Client: How can an antibody grip a largely helical site where charged side chains sit beside exposed aromatic and aliphatic ones? The target is the Spo0E like sporulation regulatory protein from the Rhizobium/Agrobacterium group.

Target: MNPPAPRDTAPTPVAVTQHVELLRQEIEELLDSKFRAYGSANLNAAEVARLDSEIERLNAIIARYRTLGLLG

Starting antibody Fv: VH: EVQLVESGGGVVQPGRSLRLSCAASGFTFSYHAMHWVRQAPGKGPEWVAVIRVSSSFKHSADSVKGRFTISRDNSFNTLYLQMNSLGPEDTAVYYCAREPDYDGNYLGSFAVDFWGQGTLVTVSS VL: QSVLTQPPSVSGAPGQRVTISCTGSSSNIGAGQDVHWYQQLPGRAPKLLIFDNEPADSGVPDRFSGSKSGTSASLAITGLQTEDEAYYYCQSFDISTREGVFGGGTKVTVL

Backbone model:
Amino acid sequence: MNPPAPRDTAPTPVAVTQHVELLRQEIEELLDSKFRAYGSANLNAAEVARLDSEIERLNAIIARYRTLGLLG
Amino acid sequence: EVQLVESGGGVVQPGRSLRLSCAASGFTFSYHAMHWVRQAPGKGPEWVAVIRVSSSFKHSADSVKGRFTISRDNSFNTLYLQMNSLGPEDTAVYYCAREPDYDGNYLGSFAVDFWGQGTLVTVSS
Amino acid sequence: QSVLTQPPSVSGAPGQRVTISCTGSSSNIGAGQDVHWYQQLPGRAPKLLIFDNEPADSGVPDRFSGSKSGTSASLAITGLQTEDEAYYYCQSFDISTREGVFGGGTKVTVL
């Protein structure tokens, strides 16, 4: 576990917190899109797979912050 | 520690209404989608409803659609279930349940990682 | 009837392996949806045991494991112990109704 760097080039706890909040918001929008896609009479499996890939990618960024000890 | 404490259950006559509450503590409530799940005596669990975090999206089981309304107040860390037109088939223990936060694990699966102790609703004539 | 079908009971002697089946359909497990497992001790709320085939947390013994294939899933308990006696429920998501769906439960009895 490393302490946060004091320099401008390293993320601050505030900057990480703000980024995680935006990532959560974007993931929720993607999940809403996925959930609505299931309700469509014309279900598009490729679109669902694309949404899943985007959700996974964003969630992995949050996981990386956690692994680096940067989440609160 | 994570806590979910349900209240508002009781014995009611058919056709009446109840409002259930769930007080959440020990975690950031606004980060989690929340669910109600019920379990009739001697039966398996039955999913009732979900409310998401950053959208107005709510969805409920066909068995309660139009009669039950899930809502939340993030200012008071409280989840609600308004239950109208209750019938004997609604008799169950009602659990408040938390969906996991985003932490690199699989998403979009309606898993619930923490359940309250439940509140009993009995509908009898 | 539960949307997912489980046997009502399974039994085994201490140390043995038991499996619990969970049969769904093309609109849930067969649509590639995750399968989760819950353990319920008498008088208690269910507890998440397996999250998408993996132990839910470090407190879950490694003798519990999940798998899925086609429209079905399975919970395996190896090295069965007396404290494993409980009800077990599978859960998935149904894309046609957009509901969480559960099995009816399986009582595991340790002989």
């Amino acid at each position: 576990m490393n302490p946060p760097a004091p320099r401008d080039t390293a993320p601050t706890p505030v900057a990480v917190t703000q980024h995680v909040e935006l990532l959560r918001q974007e993931i929720e929008e993607l999940l809403d899109s996925k959930f609505r896609a299931y309700g469509s009479a014309n279900l598009n499996a490729a679109e669902v797979a694309r949404l899943d890939s985007e959700i996974e990618r964003l969630n992995a960024i949050i996981a990386r912050y956690r692994t680096l000890g940067l989440l609160g | 520690e994570v806590q979910l404490v349900e209240s508002g259950g009781g014995v009611v006559q058919p056709g009446r209404s109840l409002r259930l509450s769930c007080a959440a503590s020990g975690f950031t409530f606004s980060y989690h989608a929340m669910h109600w799940v019920r379990q009739a005596p001697g039966k398996g669990p039955e999913w009732v409803a979900v409310i998401r975090v950053s959208s107005s999206f709510k969805h409920s089981a066909d068995s309660v659609k139009g009669r039950f309304t899930i809502s939340r107040d993030n200012s008071f860390n409280t989840l609600y279930l308004q239950m109208n037109s209750l019938g004997p088939e609604d008799t169950a223990v009602y659990y408040c349940a938390r969906e996991p936060d985003y932490d690199g694990n699989y998403l979009g699966s309606f898993a619930v990682d923490f359940w309250g102790q439940g509140t009993l609703v009995t509908v009898s004539s | 009837q539960s949307v997912l079908t489980q046997p009502p009971s399974v039994s085994g002697a201490p140390g043995q392996r038991v499996t619990i089946s969970c049969t769904g359909s093309s609109s849930n497990i067969g649509a590639g949806q995750d399968v989760h497992w819950y353990q319920q001790l008498p008088g208690r709320a269910p507890k998440l045991l397996i999250f998408d085939n993996e132990p839910a947390d470090s407190g879950v013994p490694d003798r519990f494991s999940g798998s899925k294939s086609g429209t079905s899933a399975s919970l395996a308990i190896t090295g069965l112990q007396t404290e494993d006696e409980a009800y077990y429920y599978c859960q998935s998501f149904d894309i046609s109704t957009r509901e969480g769906v559960f099995g009816g439960g399986t009582k595991v009895t340790v002989l």

Consultant: It has to cover the oily surfaces without burying unpaired charges. The structures and binding outcomes here are all predictions, and experiments might disagree. Numbering runs sequentially along each chain.

Client: The first step puts arginine in place of heavy-chain Tyr102 and phenylalanine in place of light-chain Arg98. What happens?

Consultant: Tyr102, in CDR-H3, lies against target Arg24, Ile27, Glu28 and Leu31 and hydrogen-bonds to Glu28. Arg98, in CDR-L3, covers target Phe35, Tyr38 and Gly39 and hydrogen-bonds to the Phe35 backbone. By the model, the variant is far less likely to bind. Arg102 finds no steady partner, and Phe98 cannot make the backbone bond. Either change could be responsible.

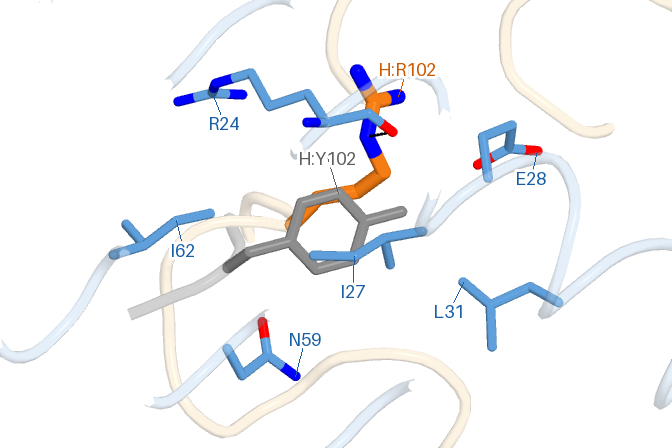
Arginine (orange) in place of heavy-chain Tyr102 (gray), with target residues including Arg24, Glu28 and Leu31 in blue. Each close-up shows one of several predicted models, with close polar atoms joined by dashes; only those that persist from model to model count as bonds in the text.

Client: What about asparagine in place of heavy-chain Tyr31 and isoleucine in place of light-chain Phe93?

Consultant: Tyr31, in CDR-H1, hydrogen-bonds to target Glu21 and touches Arg24; Phe93, in CDR-L3, meets target Phe35 and Tyr38. Predicted binding becomes much less likely. Asn31 reaches Arg24 but loses Glu21, and Ile93 holds neither ring, suggesting that these smaller side chains fall short.

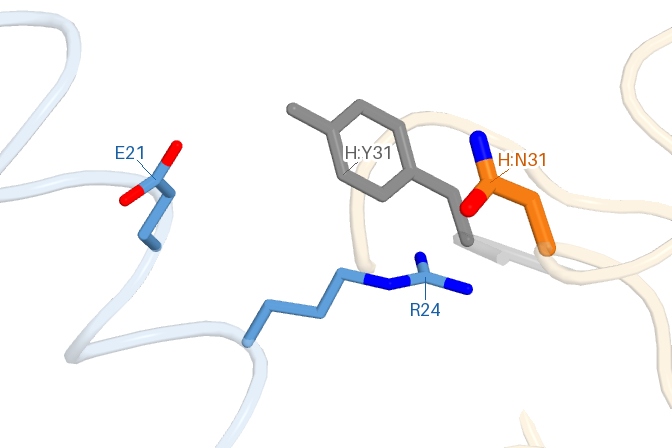
Asparagine in place of heavy-chain Tyr31, with target Glu21 and Arg24.

Client: And methionine in place of heavy-chain Gly108, with leucine in place of light-chain Arg98?

Consultant: Gly108, in CDR-H3, grazes target Leu31 and Lys34, while Arg98 bonds to the target's Phe35 backbone. The model finds this less likely to bind. Met108 reaches Phe35 and Leu98 preserves the arginine's packing, so the cost may lie in the missing hydrogen bond or the loss of glycine's flexibility.

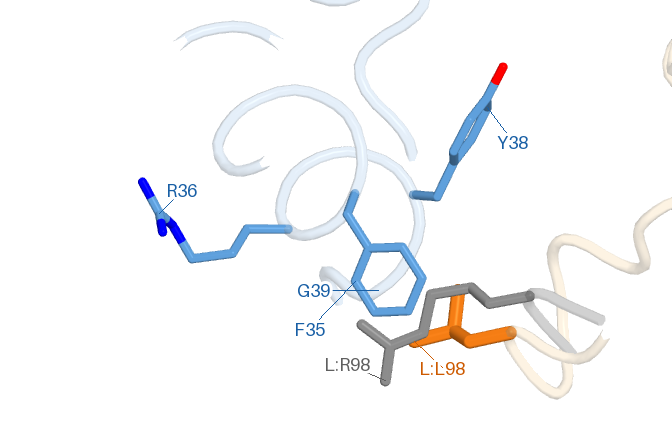
Leucine in place of light-chain Arg98, with target Phe35, Tyr38 and Gly39.

Client: Next is asparagine in place of heavy-chain Phe57 and tyrosine in place of heavy-chain Phe110.

Consultant: Both rings rest on target Phe35, from CDR-H2 and CDR-H3 respectively. Binding is far less likely in the prediction. Tyr110 keeps that contact, but Asn57 only brushes target Glu28 and Asp32, and hydrogen bonds to Glu21 and the Phe35 backbone disappear. Uncovering part of Phe35 probably contributes.

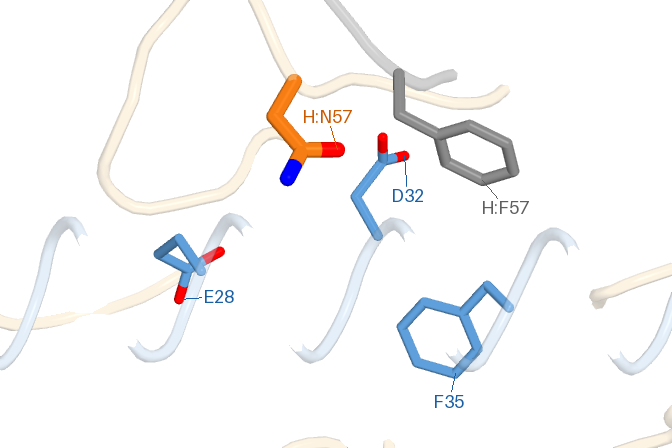
Asparagine in place of heavy-chain Phe57, with target Glu28, Asp32 and Phe35.

Client: In the light chain, what of threonine in place of Phe93 and phenylalanine in place of Ile95?

Consultant: Both touch target Tyr38, and Phe93 also meets Phe35. The model makes this pair much less likely to bind. Phe95 reaches both rings and Thr93 only Phe35, but the pose shifts. Light-chain Arg98 now pairs with target Asp32 while approaching the like-charged Arg36, and some heavy-chain contacts vanish. Apparently the aromatic ring cannot simply move along the loop.

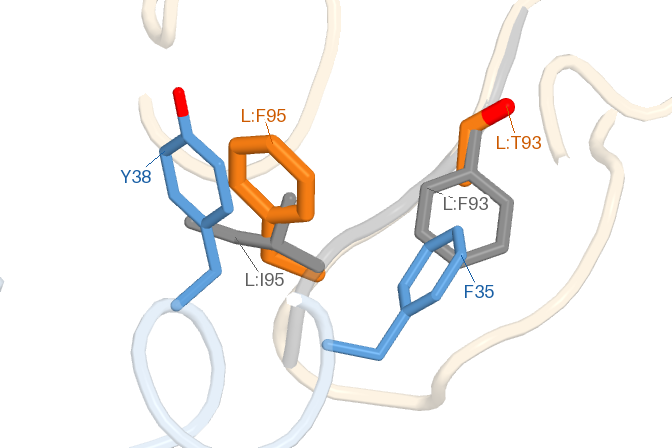
Threonine and phenylalanine in place of light-chain Phe93 and Ile95, with target Phe35 and Tyr38 and the old binder overlaid on the new pose.

Client: How about tyrosine in place of heavy-chain Phe57 and glutamate in place of heavy-chain Asp103?

Consultant: Phe57 touches target Phe35, and Asp103, in CDR-H3, has a backbone hydrogen bond with target Asn59. This design is more likely to bind, by the model, and becomes the parent. Tyr57 spans target Asp32, Phe35 and Arg36, and heavy-chain Ser56 gains hydrogen bonds with Asp32 and Arg36. Glu103 only skims target Arg24 and Arg66. A ring with a polar tip may suit this mixed patch, though the edits are not separated.

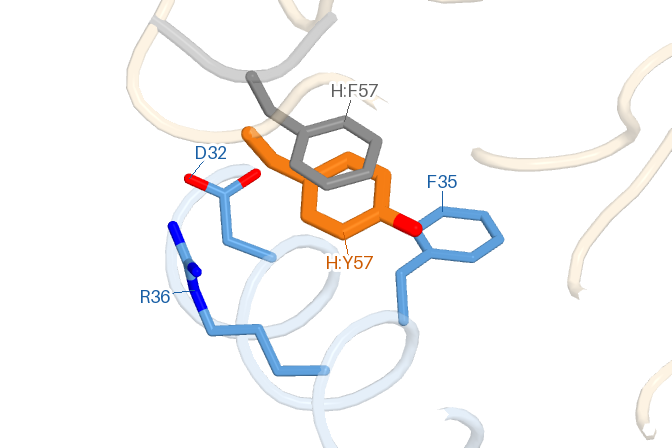
Tyrosine in place of heavy-chain Phe57, with target Asp32, Phe35 and Arg36.

Client: Then comes proline in place of heavy-chain Tyr102 and isoleucine in place of heavy-chain Gly104.

Consultant: In this parent, Tyr102 rests on target Ile62 and Gly104 has no stable contact. Modelled binding becomes more likely, so both edits are kept. Neither new residue holds the target steadily, but heavy-chain Tyr106 gains target Glu56 and Asn59, and heavy-chain Leu107 gains a backbone hydrogen bond with target Lys34. The benefit plausibly comes from reshaping CDR-H3.

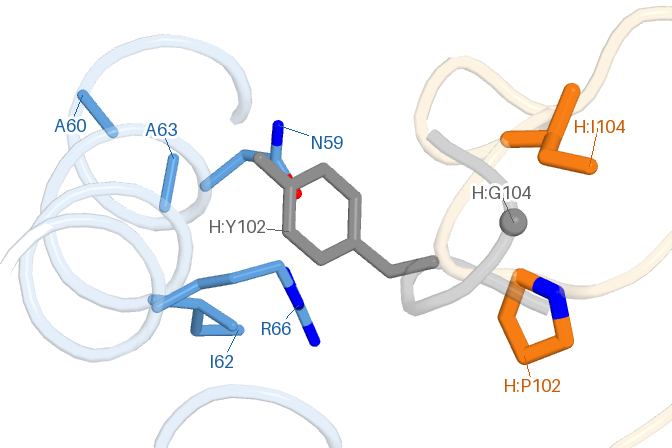
Proline and isoleucine in place of heavy-chain Tyr102 and Gly104, with target Asn59, Ile62 and Arg66.

Client: What follows from tryptophan in place of heavy-chain Arg52 and phenylalanine in place of heavy-chain Glu103?

Consultant: Both form salt bridges: Arg52, in CDR-H2, with target Glu28, and Glu103 now with target Arg24 and Arg66. The result is far less likely to bind, the model says. In a shifted pose, Trp52 meets target residues including Leu31 and Phe35, while Phe103 reaches Val20, Ile62 and Leu71. Added packing seems a poor substitute for paired charges.

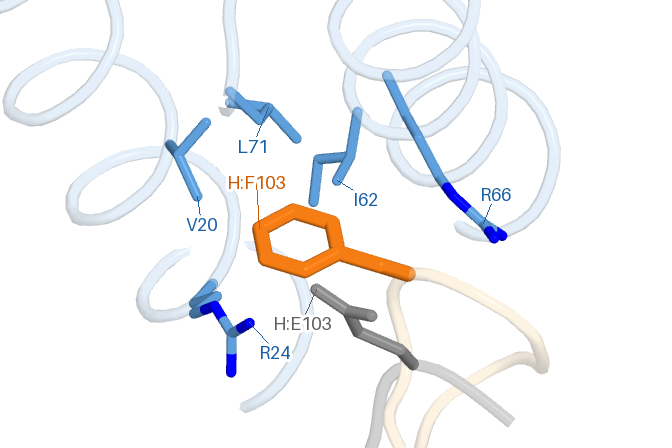
Phenylalanine in place of heavy-chain Glu103, with target Val20, Arg24, Ile62 and Arg66.

Client: And lysine in place of heavy-chain Arg52, with proline in place of heavy-chain Val53?

Consultant: Arg52 pairs with target Glu28, and Val53 leans on the same residue. The computed chance of binding drops sharply. No reliable pose emerges, so contacts cannot explain it. Lysine keeps the charge but may lack the reach and hydrogen-bonding geometry of arginine.

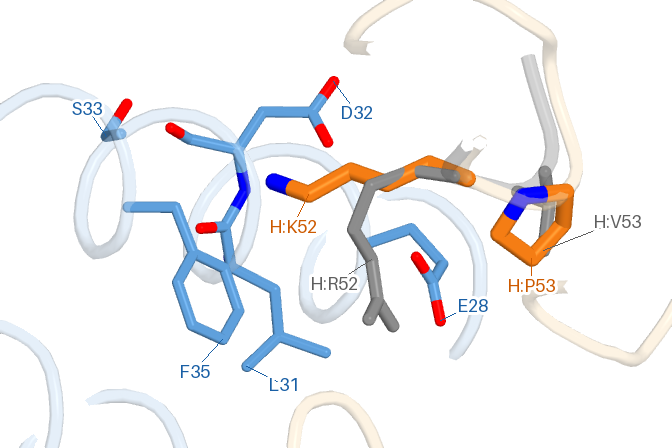
Lysine and proline in place of heavy-chain Arg52 and Val53, overlaid on the parent's pose near target Glu28 and Phe35.

Client: What about aspartate in place of heavy-chain Arg52 and arginine in place of light-chain Ile95?

Consultant: Arg52 touches target Phe35 as well as Glu28; Ile95 sits against target Tyr38 and Leu43. By the model, binding is far less likely. The pose is too uncertain to read, but an acid facing Glu28 and a charge on an oily patch could both be unfavorable.

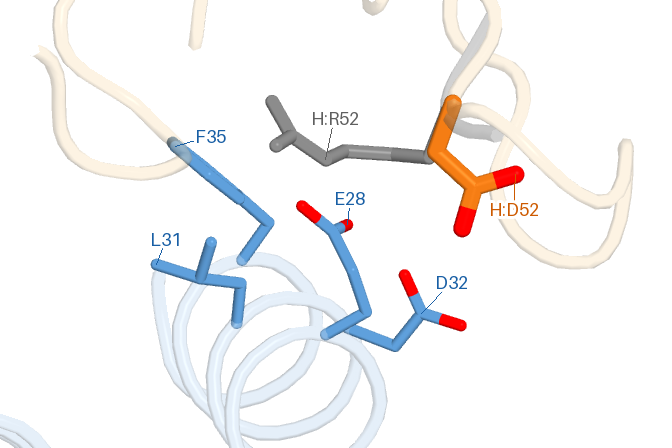
Aspartate in place of heavy-chain Arg52, overlaid on the parent's pose near target Glu28 and Asp32.

Client: The next step has phenylalanine in place of heavy-chain Tyr57 and glycine in place of heavy-chain Glu103.

Consultant: Tyr57 covers target Asp32, Phe35 and Arg36, and Glu103 bridges target Arg24 and Arg66. This variant is predicted less likely to bind. Phe57 keeps only Phe35, and heavy-chain Ser56 loses its hydrogen bonds. Gly103 makes a backbone bond with Arg66, which probably cannot replace the salt bridges.

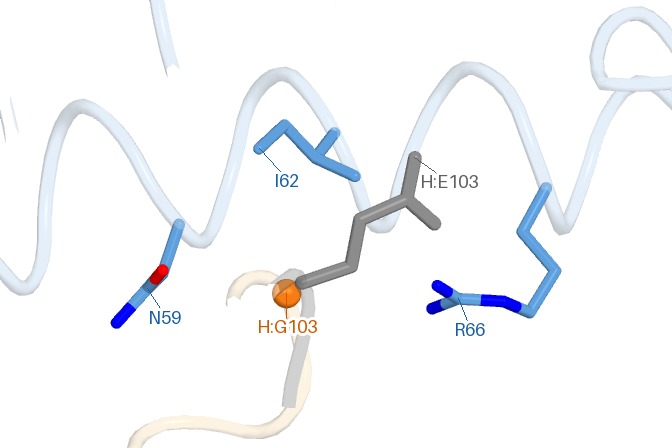
Glycine in place of heavy-chain Glu103, with target Asn59, Ile62 and Arg66 and the old binder overlaid on the new pose.

Client: Suppose phenylalanine in place of heavy-chain Tyr57 comes with aspartate in place of heavy-chain Glu103?

Consultant: The same contacts are at stake. The model finds it about as likely to bind, and the parent stays. Asp103 pairs with both target arginines, while Phe57 touches Asp32 and Phe35. Only position 103 differs from the previous variant, so aspartate outperforms glycine there, presumably through its charge.

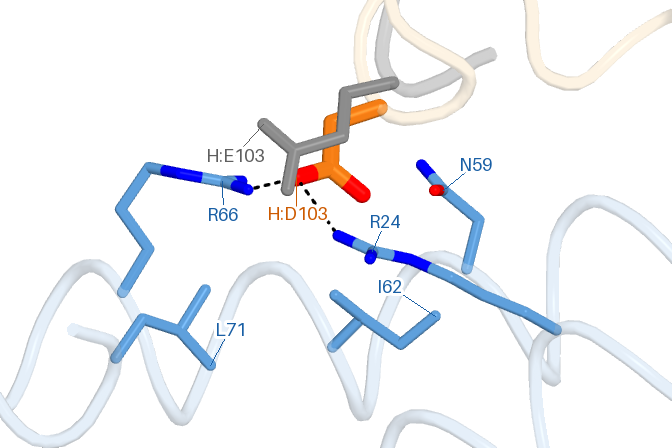
Aspartate in place of heavy-chain Glu103, with target Arg24 and Arg66.

Client: How about leucine in place of heavy-chain Tyr57 and asparagine in place of heavy-chain Tyr106?

Consultant: Tyr57 covers the target's Phe35 patch; Tyr106 lies on target Glu56 and Asn59 and hydrogen-bonds to Glu56. Binding becomes much less likely, according to the model. Leu57 retains only target Asp32, Asn106 just grazes target Lys34, and the heavy-chain Ser56 bonds go. Either ring's broad surface may be missed.

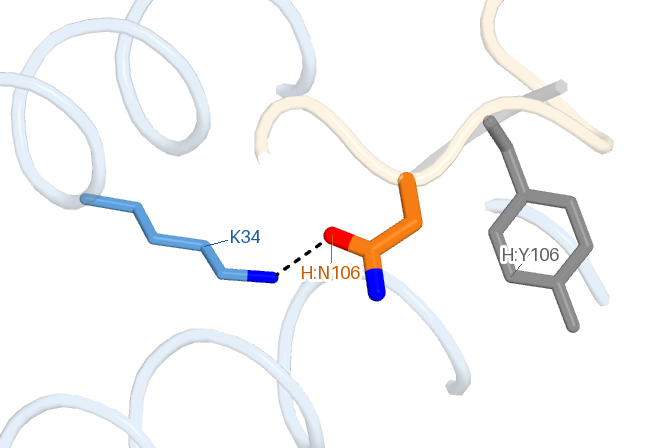
Asparagine in place of heavy-chain Tyr106, with target Lys34 and the old binder overlaid on the new pose.

Client: What of proline in place of both heavy-chain Val53 and light-chain Asp34?

Consultant: Val53 touches target Glu28, while Asp34, in CDR-L1, has no lasting contact. The model rates this more likely to bind, making it the parent. Pro53 stays on Glu28, and Pro34 gains no partner. Heavy-chain Glu103 adds target Asn59 and Ile62, and heavy-chain Tyr106 adds target Ile55, so stiffer loops may help indirectly. This also points to lysine as the likelier problem when it accompanies Pro53.

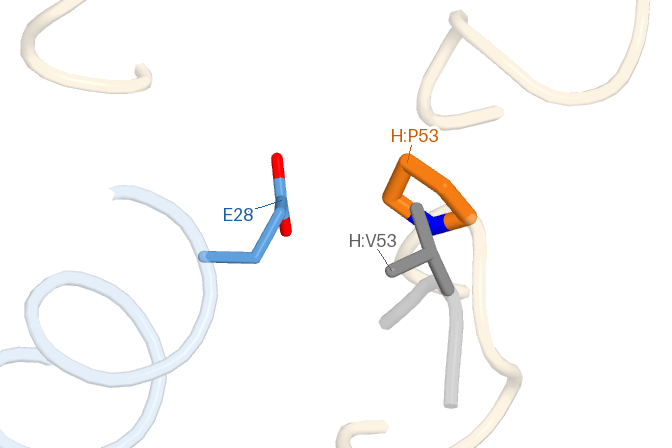
Proline in place of heavy-chain Val53, with target Glu28.

Client: And glutamine in place of heavy-chain Gly108, with threonine in place of light-chain Ser96?

Consultant: Gly108 lightly touches target Leu31 and Phe35, and Ser96, in CDR-L3, skims target Gly39. Predicted binding is less likely. Gln108 finds no steady partner, Thr96 changes little, and heavy-chain Leu107 loses target Lys34 and Ile55. A side chain at 108 may disturb CDR-H3.

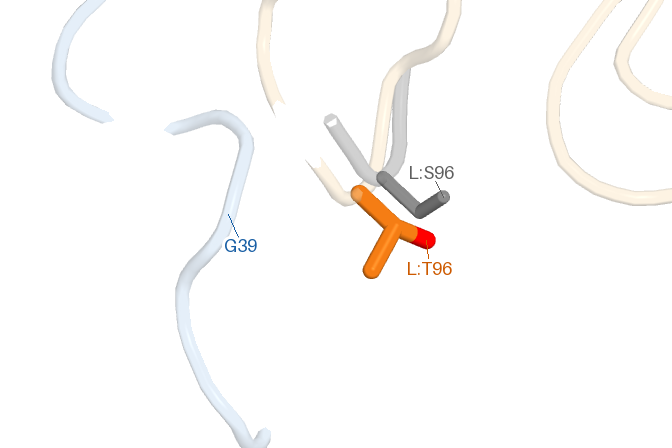
Threonine in place of light-chain Ser96, with target Gly39.

Client: Which design comes out best overall?

Consultant: The current parent, carrying heavy-chain Pro53, Tyr57, Pro102, Glu103 and Ile104 plus light-chain Pro34. By the model, it is far more likely to bind than the starting antibody, and its interface is confidently predicted.

Final design: VH: EVQLVESGGGVVQPGRSLRLSCAASGFTFSYHAMHWVRQAPGKGPEWVAVIRPSSSYKHSADSVKGRFTISRDNSFNTLYLQMNSLGPEDTAVYYCAREPDPEINYLGSFAVDFWGQGTLVTVSS VL: QSVLTQPPSVSGAPGQRVTISCTGSSSNIGAGQPVHWYQQLPGRAPKLLIFDNEPADSGVPDRFSGSKSGTSASLAITGLQTEDEAYYYCQSFDISTREGVFGGGTKVTVL

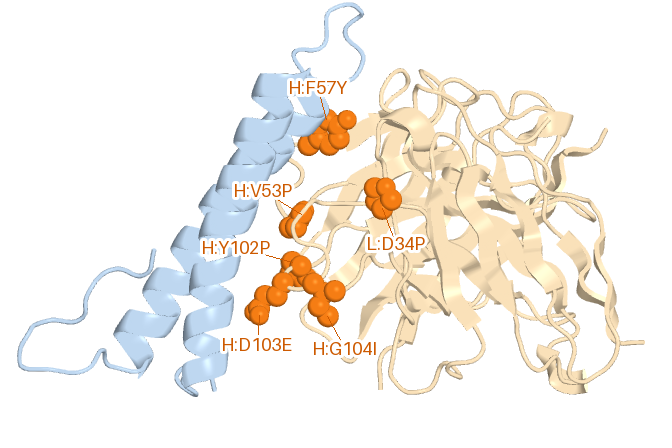
The final complex, with the target pale blue, the binder pale orange and side chains that differ from the start as orange spheres.

Client: So what does this target want from a binder?

Consultant: The predictions favor aromatic and aliphatic cover around target Phe35 and Tyr38, from heavy-chain Tyr57 and Phe110 and light-chain Phe93 and Ile95, with light-chain Arg98 bonding to the target backbone. They favor matched charges too: heavy-chain Arg52 against target Glu28, and glutamate or aspartate at heavy-chain 103 between target Arg24 and Arg66. Heavy-chain Tyr31 and Ser56 add hydrogen bonds, while heavy-chain Tyr106 and Leu107 cover the helix around target Ile55.

Loop shape seems to matter as well, with the three prolines and heavy-chain Gly108 worth keeping. The predictions argue against trading salt bridges for bulk, replacing heavy-chain Arg52 even with lysine, or shrinking the rings around target Phe35. Since the edits come in pairs, most of these single-position preferences remain inferences.